The starting design is a helical minibinder of 76 residues, set against an HD domain-containing protein from Bacteroidales, of which the sequence here may be a single domain. All structures and binding effects described below are model predictions, not experimental findings.

Target sequence: MQENNPWCAAAAQLARQLHTHQTDKAGVDYFEGHLSTVASMAKTWQACVVGYLHDASEDTPHTVNQVVDILENTCGASLSPTDRAYIATALTLLNHHNAPDRETYIQRIAQNALARAVKLNDLTHNMDLSRLPNPSPKDLTRLERYKKEYAYLQLFCP

Starting binder sequence: SSFKERLKEELLKLKVRIAQALNAGDYATATRKFNILAGLGLIPLKETARLIRAGEYMKLHKIAVKAINEYAASVQ

In silico complex, binder last:
């Protein structure tokens, strides 16, 4: 349970602010639904932070470096250089616009332990069929891609 | 492509790890690895689940090895 970690709490606060009024395809609040669910699956505080913030630079004008700066300001502290680099690298990998195609995106994530852990949690939530009571053919095609991506990422787990 | 070559390399490692798990009687580990192959689409999902429930690990091992070897040959 990473929710008591001050960095995780700061990340939650920041994610709520950044994704205000954003909803998923089912109309569920994006922070309360998807981001909070992904963060709740984290086994480390760094995976909790990245879980909350993994769409911040993708969905807002902020760069990853700016997101981490705001996170530190929100927490009232500085990350160690090691933790900052670890988190920033994972956030960069998880923004699909930083890869030339979907295969490369997933391949780069597979090779990074933090990004891989968060992406597995992200995919778990995205594959939850209870969120889509009437899935379209397009939804089912996307689900099949997620299943393959999940299996690919699992191949790299120790 | 480099993507397919990397997947081939990881699958060849997985083949070794499946054999090691089965030789040790670690069917939980073998099952997780068979399920990875099914998720990648290299072996049939429903048949894999059926064979796991039936405890047919050696039959599933033969299927898995064949699928991995066929993929590896296709990447040459």
């Amino acid at each position: 349970m990473q929710e008591n970690n001050p960095w995780c709490a700061a990340a939650a606060q920041l994610a709520r602010q950044l994704h205000t009024h954003q909803t998923d395809k089912a109309g569920v609040d994006y922070f309360e639904g998807h981001l909070s669910t992904v963060a709740s699956m984290a086994k480390t505080w760094q995976a909790c932070v990245v879980g909350y913030l993994h769409d911040a630079s993708e969905d807002t004008p902020h760069t990853v470096n700016q997101v981490v700066d705001i996170l530190e300001n929100t927490c009232g502290a500085s990350l160690s250089p090691t933790d900052r680099a670890y988190i920033a690298t994972a956030l960069t990998l998880l923004n699909h616009h930083n890869a030339p195609d979907r295969e490369t995106y997933i391949q780069r994530i597979a090779q990074n332990a933090l990004a891989r852990a968060v992406k597995l949690n992200d995919l778990t939530h995205n594959m939850d069929l209870s969120r889509l009571p009437n899935p379209s053919p397009k939804d089912l095609t996307r689900l099949e891609r997620y299943k393959k991506e999940y299996a690919y990422l699992q191949l790299f787990c120790p | 492509s480099s993507f397919k070559e990397r997947l081939k390399e990881e699958l060849l490692k997985l083949k070794v790890r499946i054999a090691q798990a089965l030789n040790a009687g670690d069917y939980a580990t073998a099952t997780r690895k068979f399920n990875i192959l099914a998720g990648l689409g290299l072996i049939p999902l429903k048949e894999t689940a059926r064979l796991i429930r039936a405890g047919e690990y050696m039959k599933l091992h033969k299927i898995a090895v064949k699928a991995i070897n066929e993929y590896a040959a296709s990447v040459q």

The binder meets a mostly helical patch of the target with its first two helices. On helix 1, Phe3 rests against the target's Glu103 and Tyr152, Leu7 against Tyr152, Glu10 against Leu155 and Phe156, and Leu14 against Leu155. On helix 2, Ile36 lies over the target's Gln154 and Leu155, while Leu40 covers Ala151 and Tyr152. Each variant is made from and compared with the parent, meaning the best design at that point.

The first variant has glutamine in place of Leu40 on helix 2, which is predicted to make it a far looser binder than the parent. Leucine sits against the target's Ala151 and Tyr152, whereas the glutamine variant cannot be placed on the target with confidence. The two side chains are similar in size, so the likely problem is polarity: an amide pressed against a methyl group and an aromatic ring gives up water and gets little in return. Leu40 stays.

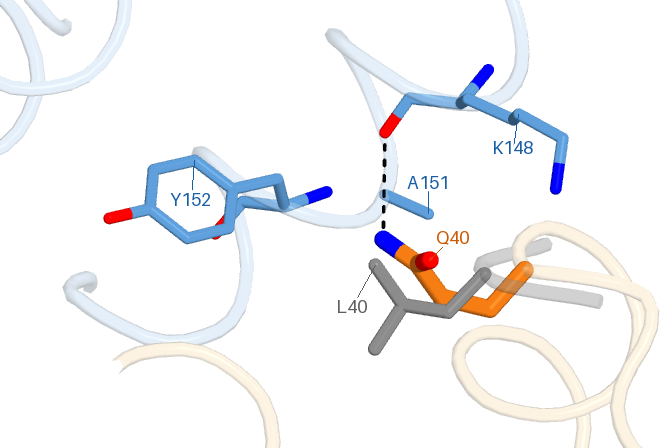
Glutamine (orange) in place of the binder's Leu40 (gray), with target residues Lys148, Ala151 and Tyr152 in blue. Each close-up shows one of several predicted models, with close polar atoms joined by dashes; the discussion ignores those that don't recur across predictions.

Tyrosine in place of Gly39, also on helix 2, leaves predicted affinity about level. Glycine only grazes the target's Lys147, Lys148 and Ala151, and the tyrosine settles against Lys147. There is evidently room for a ring here, but leaning on a flexible lysine seems to add little. The parent keeps its glycine.

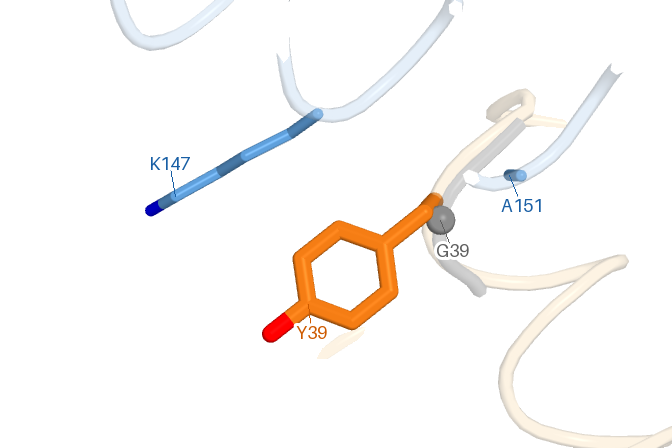
Tyrosine in place of the binder's Gly39, beside target residues Lys147 and Ala151.

With valine in place of Ile36 on helix 2, the binder is predicted to hold the target less tightly. Isoleucine reaches both Gln154 and Leu155 of the target, while valine retains only Leu155. Both are nonpolar and branched at the beta carbon, which suggests that isoleucine's extra carbon supplies useful reach. The replacement is dropped.

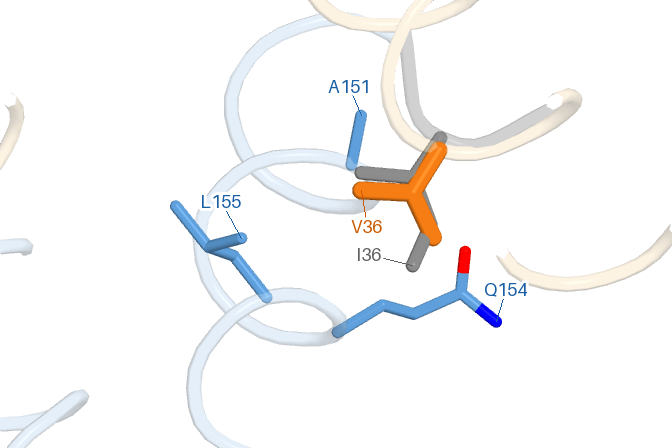
Valine in place of the binder's Ile36, with target residues Ala151, Gln154 and Leu155.

Relative to the parent, aspartate in place of Glu10 on helix 1 weakens the modelled association. Glutamate lies along the target's Leu155 and Phe156; with aspartate, no reliable bound arrangement emerges. The charge is unchanged, so length probably matters. Glutamate can offer its methylene groups to a nonpolar surface while holding the carboxylate farther out, which the shorter aspartate does less well. Glu10 is retained.

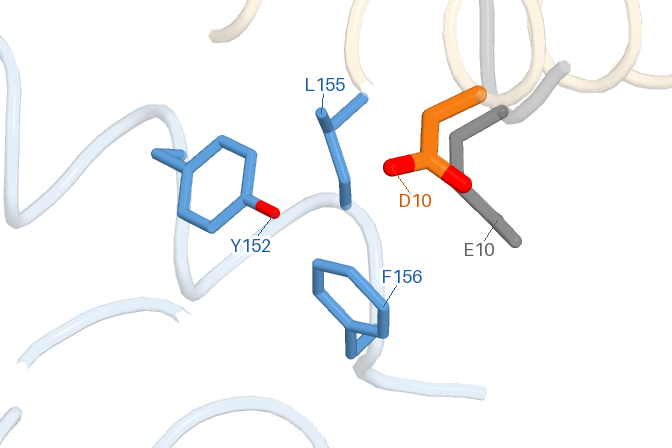
Aspartate in place of the binder's Glu10, with target residues Tyr152, Leu155 and Phe156.

The next variant combines tyrosine in place of Phe3 on helix 1 with tyrosine in place of Lys33 on helix 2, and as a result computed affinity increases. Tyr3 rests on the target's Glu103 and Tyr152, just as phenylalanine does, and position 33 makes no lasting contact with either side chain. These contacts do not explain the gain, and this variant cannot assign it to either replacement. Both pass into the new parent.

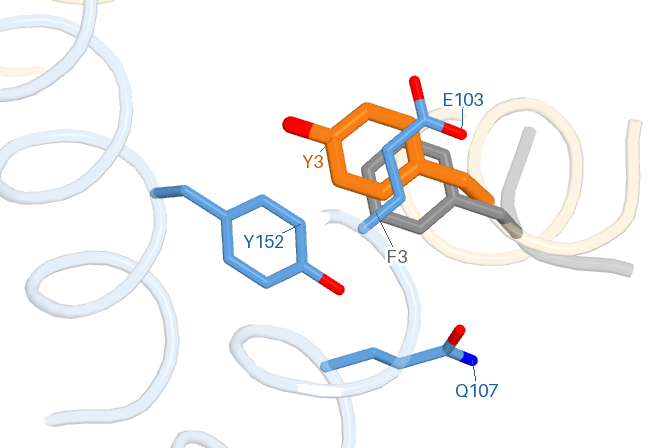
Tyrosine in place of the binder's Phe3, with target residues Glu103, Gln107 and Tyr152.

Aspartate in place of Glu10, now made in this parent, is expected to give a far looser binder. Here the glutamate leans on the target's Phe156, and shortening it again leaves the binder without a dependable placement. Seeing the same direction in two backgrounds supports the idea that a negative charge alone is not enough at this position. Glutamate stays.

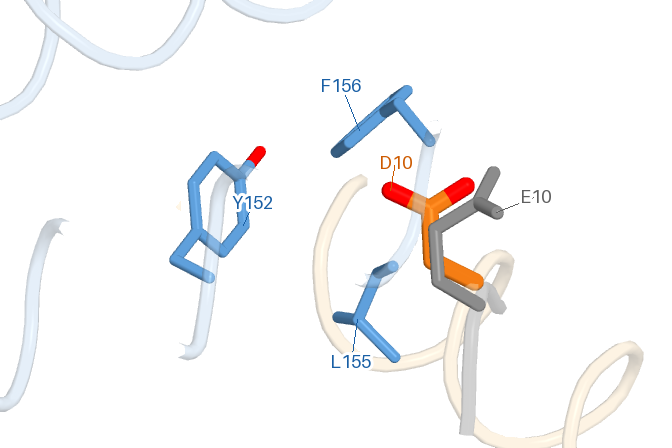
Aspartate in place of the binder's Glu10, shown near the target's Tyr152, Leu155 and Phe156.

Glutamate in place of Leu45, on helix 3, moves predicted affinity up. Leucine has no persistent partner on the target, whereas glutamate forms a salt bridge with the target's Lys147. The gain plausibly comes from this charge pair, which brings helix 3 into the interface beside the nonpolar patch. Glu45 is carried forward.

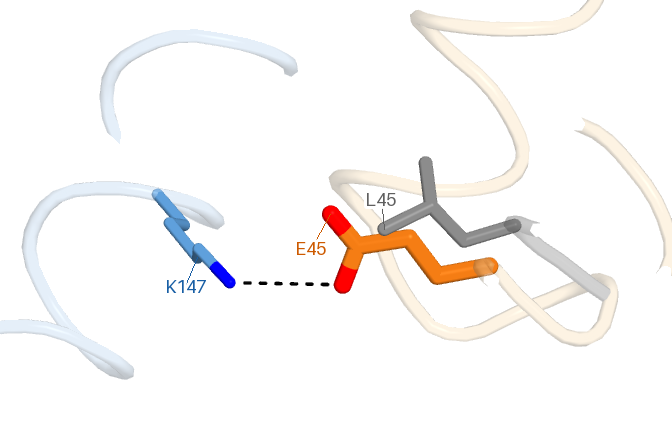
Glutamate in place of the binder's Leu45, with target residue Lys147.

With serine in place of Arg6 on helix 1, the binder appears in the model to bind more tightly. Arginine lies against the target's Phe156; serine keeps that contact and adds a hydrogen bond to the target's Gln107. Nearby, the binder's Ser2 now meets Gln107, and the backbone of its Tyr3 forms a hydrogen bond with the target's Tyr152. A small polar side chain may let the beginning of helix 1 settle closer than a long charged one allows. Ser6 joins the parent.

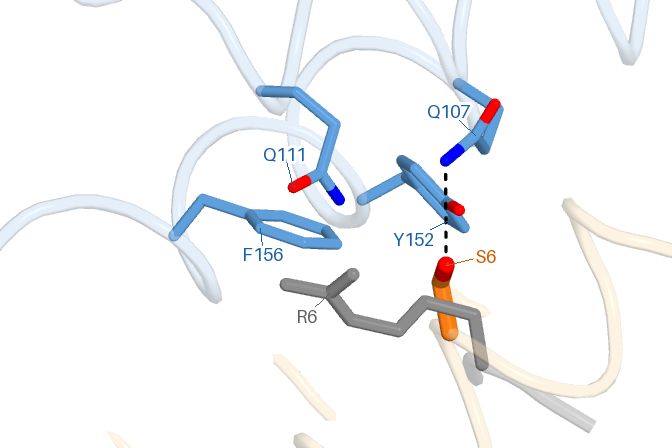
Serine in place of the binder's Arg6, with target residues Gln107, Gln111, Tyr152 and Phe156.

Relative to this parent, valine in place of Ile36 greatly weakens the predicted association. Valine touches the same target residues as isoleucine, namely Ala151, Gln154 and Leu155, and the differences show up on helix 1. The binder's Ser2 and Tyr3 both lose the target's Gln107, and the Tyr3 backbone loses its hydrogen bond to the target's Tyr152, although Ser6 gains one to that residue. One reading is that a smaller side chain on helix 2 changes how the whole binder is seated. Ile36 remains.

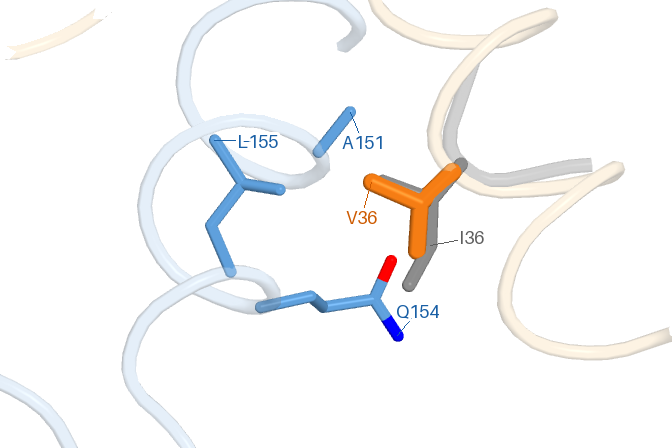
Valine in place of the binder's Ile36, shown near the target's Ala151, Gln154 and Leu155.

When tryptophan stands in place of Arg17 on helix 1, computed affinity decreases. Arginine just brushes the target's Leu155, and tryptophan finds no stable contact at all. The large ring therefore adds no packing, though losing so faint a contact hardly explains the decline. The parent keeps Arg17.

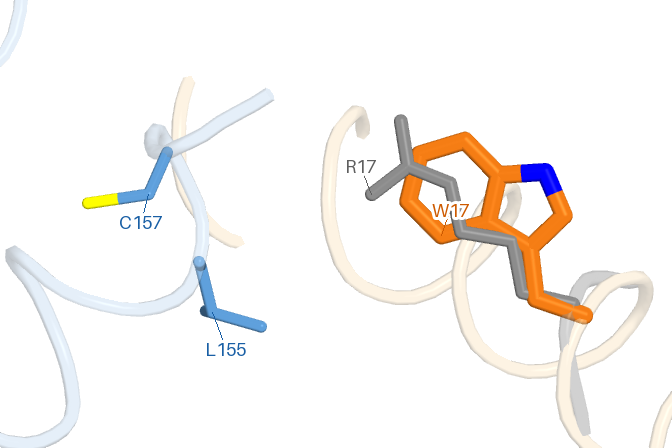
Tryptophan in place of the binder's Arg17, with target residues Leu155 and Cys157.

Lysine in place of Leu40 is predicted to make the binder far looser than the parent. Leucine at this stage nestles among the target's Ala151, Tyr152 and Leu155, and with lysine the model finds no convincing way to seat the binder. Burying a charge in those surroundings is probably costly. Together with the glutamine variant, this points to a site that needs a nonpolar side chain, and Leu40 is kept.

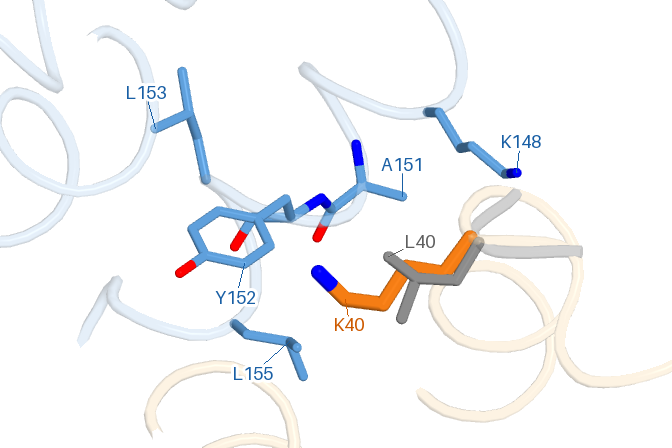
Lysine in place of the binder's Leu40, overlaid on the parent's pose, with target residues Lys148, Ala151, Tyr152, Leu153 and Leu155.

Alanine in place of Leu14 on helix 1 moves predicted affinity up. Leucine presses on the target's Leu155, which alanine scarcely reaches. Helix 2 changes its contacts as well: the binder's Tyr33 now lies against Leu155 and its Arg32 forms a hydrogen bond to the backbone of the target's Gln154, while its Leu40 lets go of Leu155. Removing bulk may allow the two helices to fit around this part of the target more comfortably, so that giving up a direct contact pays off elsewhere. Ala14 is carried forward.

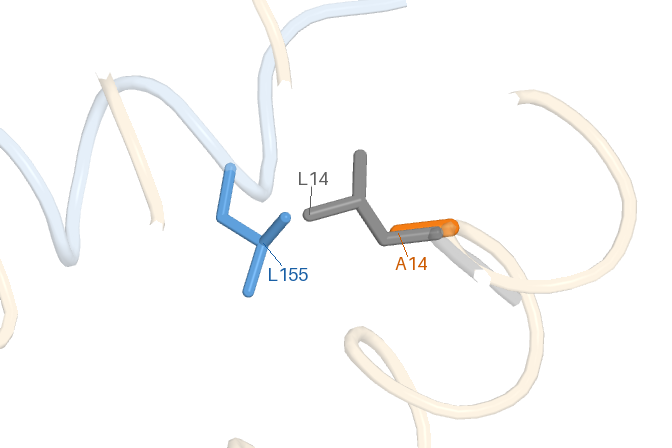
Alanine in place of the binder's Leu14, with target residue Leu155.

With phenylalanine in place of Tyr3, restoring the starting residue, the binder is expected to bind far less tightly. Tyrosine contacts the target's Glu103, Gln107 and Tyr152, and its backbone forms a hydrogen bond to Tyr152. Phenylalanine still rests on Glu103 and Tyr152 but loses both Gln107 and that bond. The binder's Ser2 also parts from Gln107, and its Ser6 from the target's Phe156. Since only a hydroxyl is removed, that group matters in this parent, perhaps by positioning the ring and with it the beginning of helix 1. Tyr3 stays.

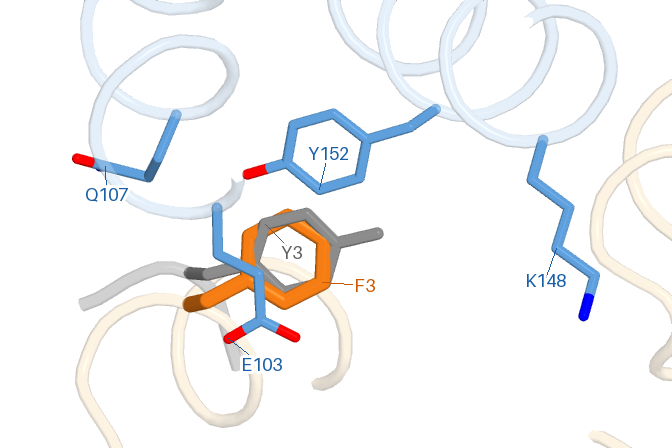
Phenylalanine in place of the binder's Tyr3, with target residues Glu103, Gln107, Lys148 and Tyr152.

Relative to the parent, glutamine in place of Ser2 together with phenylalanine in place of Leu7, both on helix 1, weakens the modelled association. Gln2 loses the contact that serine makes with the target's Gln107, while Phe7 keeps leucine's contact with the target's Tyr152 and adds Leu155. The binder's Tyr3 comes away from Glu103 and Tyr152, losing its backbone hydrogen bond too, and its Glu45 ends up near the like charge of the target's Glu144. The larger ring could be crowding Tyr3 aside, or the change at position 2 could be unseating the helix; the effects cannot be separated here. Neither replacement is kept.

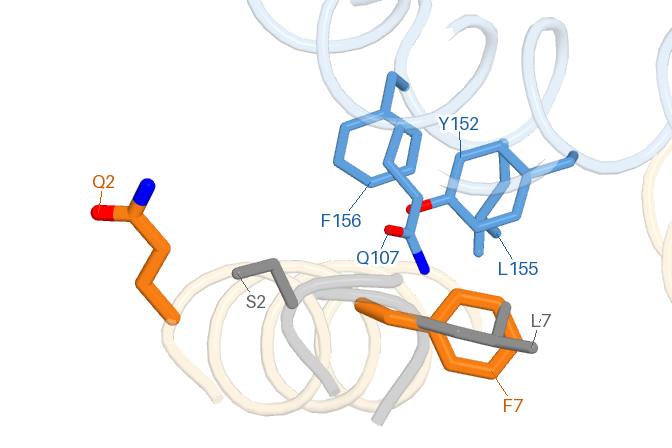
Phenylalanine in place of the binder's Leu7 and glutamine in place of its Ser2, with target residues Gln107, Tyr152, Leu155 and Phe156.

As a result of putting tyrosine in place of Ile36, computed affinity decreases sharply. Isoleucine fits against the target's Ala151, Gln154 and Leu155, while the tyrosine variant yields no trustworthy complex. The ring is probably too large for the space. As the smaller valine also fares worse, the site seems to demand a close match in size and shape, and Ile36 is retained.

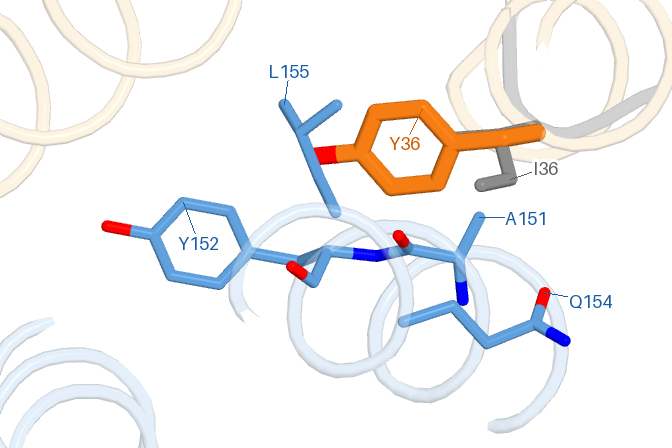
Tyrosine in place of the binder's Ile36, overlaid on the parent's pose, with target residues Ala151, Tyr152, Gln154 and Leu155.

Isoleucine in place of Tyr33 on helix 2 is predicted to leave the binder neither appreciably tighter nor looser. Tyrosine touches the target's Leu155, whereas isoleucine has no lasting contact, and the hydrogen bond from the binder's Arg32 to the target's Gln154 backbone disappears. These contacts apparently contribute little or are compensated, which cautions against treating them as the reason for the gain with Ala14. The parent keeps Tyr33.

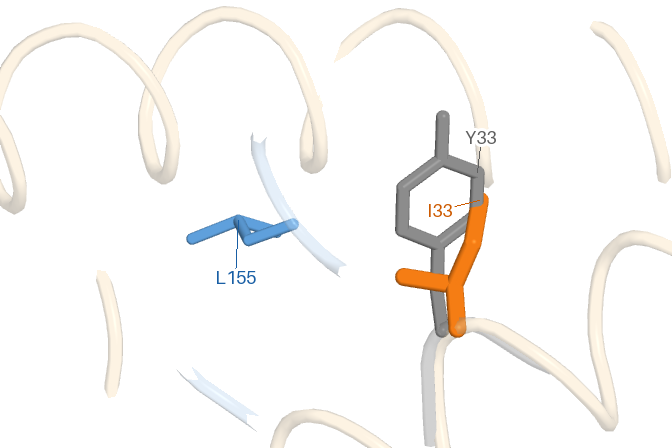
Isoleucine in place of the binder's Tyr33, with target residue Leu155.

The best design overall carries tyrosine in place of Phe3, serine in place of Arg6, alanine in place of Leu14, tyrosine in place of Lys33 and glutamate in place of Leu45. It is predicted to bind far better than the starting design, and its interface is modelled with confidence.

Final binder sequence: SSYKESLKEELLKAKVRIAQALNAGDYATATRYFNILAGLGLIPEKETARLIRAGEYMKLHKIAVKAINEYAASVQ

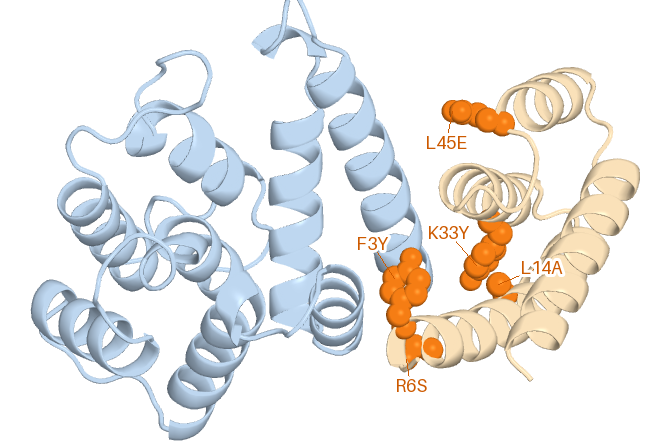
The whole final complex, with the target in pale blue, the binder in pale orange and the side chains that differ from the start as orange spheres.

Against this target, the predictions favor closely fitted nonpolar packing on its Ala151, Tyr152, Leu155 and Phe156. On the binder, that means isoleucine at position 36, leucine at 40 and a side chain with the reach of glutamate at 10. The binder's Leu7 and Leu11 complete this surface in the final model, resting on Tyr152 and Leu155 respectively.

Around that core, the predictions favor polar partners and limited bulk. Binder position 3 does best with tyrosine, lying against the target's Glu103, Gln107 and Tyr152. Position 6 suits a small serine, which in the final model forms hydrogen bonds to the target's Gln107 and Gln111. Glutamate at 45 pairs with the target's Lys147, and alanine is preferred to leucine at 14. Positions 33 and 39 appear tolerant of the single replacements tried.

The predictions argue against polar or charged side chains at binder position 40, a smaller or much larger one at 36, a shorter acid at 10 and loss of the hydroxyl at 3. They also disfavor tryptophan at 17 and the combination of glutamine at 2 with phenylalanine at 7. On this surface, the fit of a side chain seems to count for more than added bulk.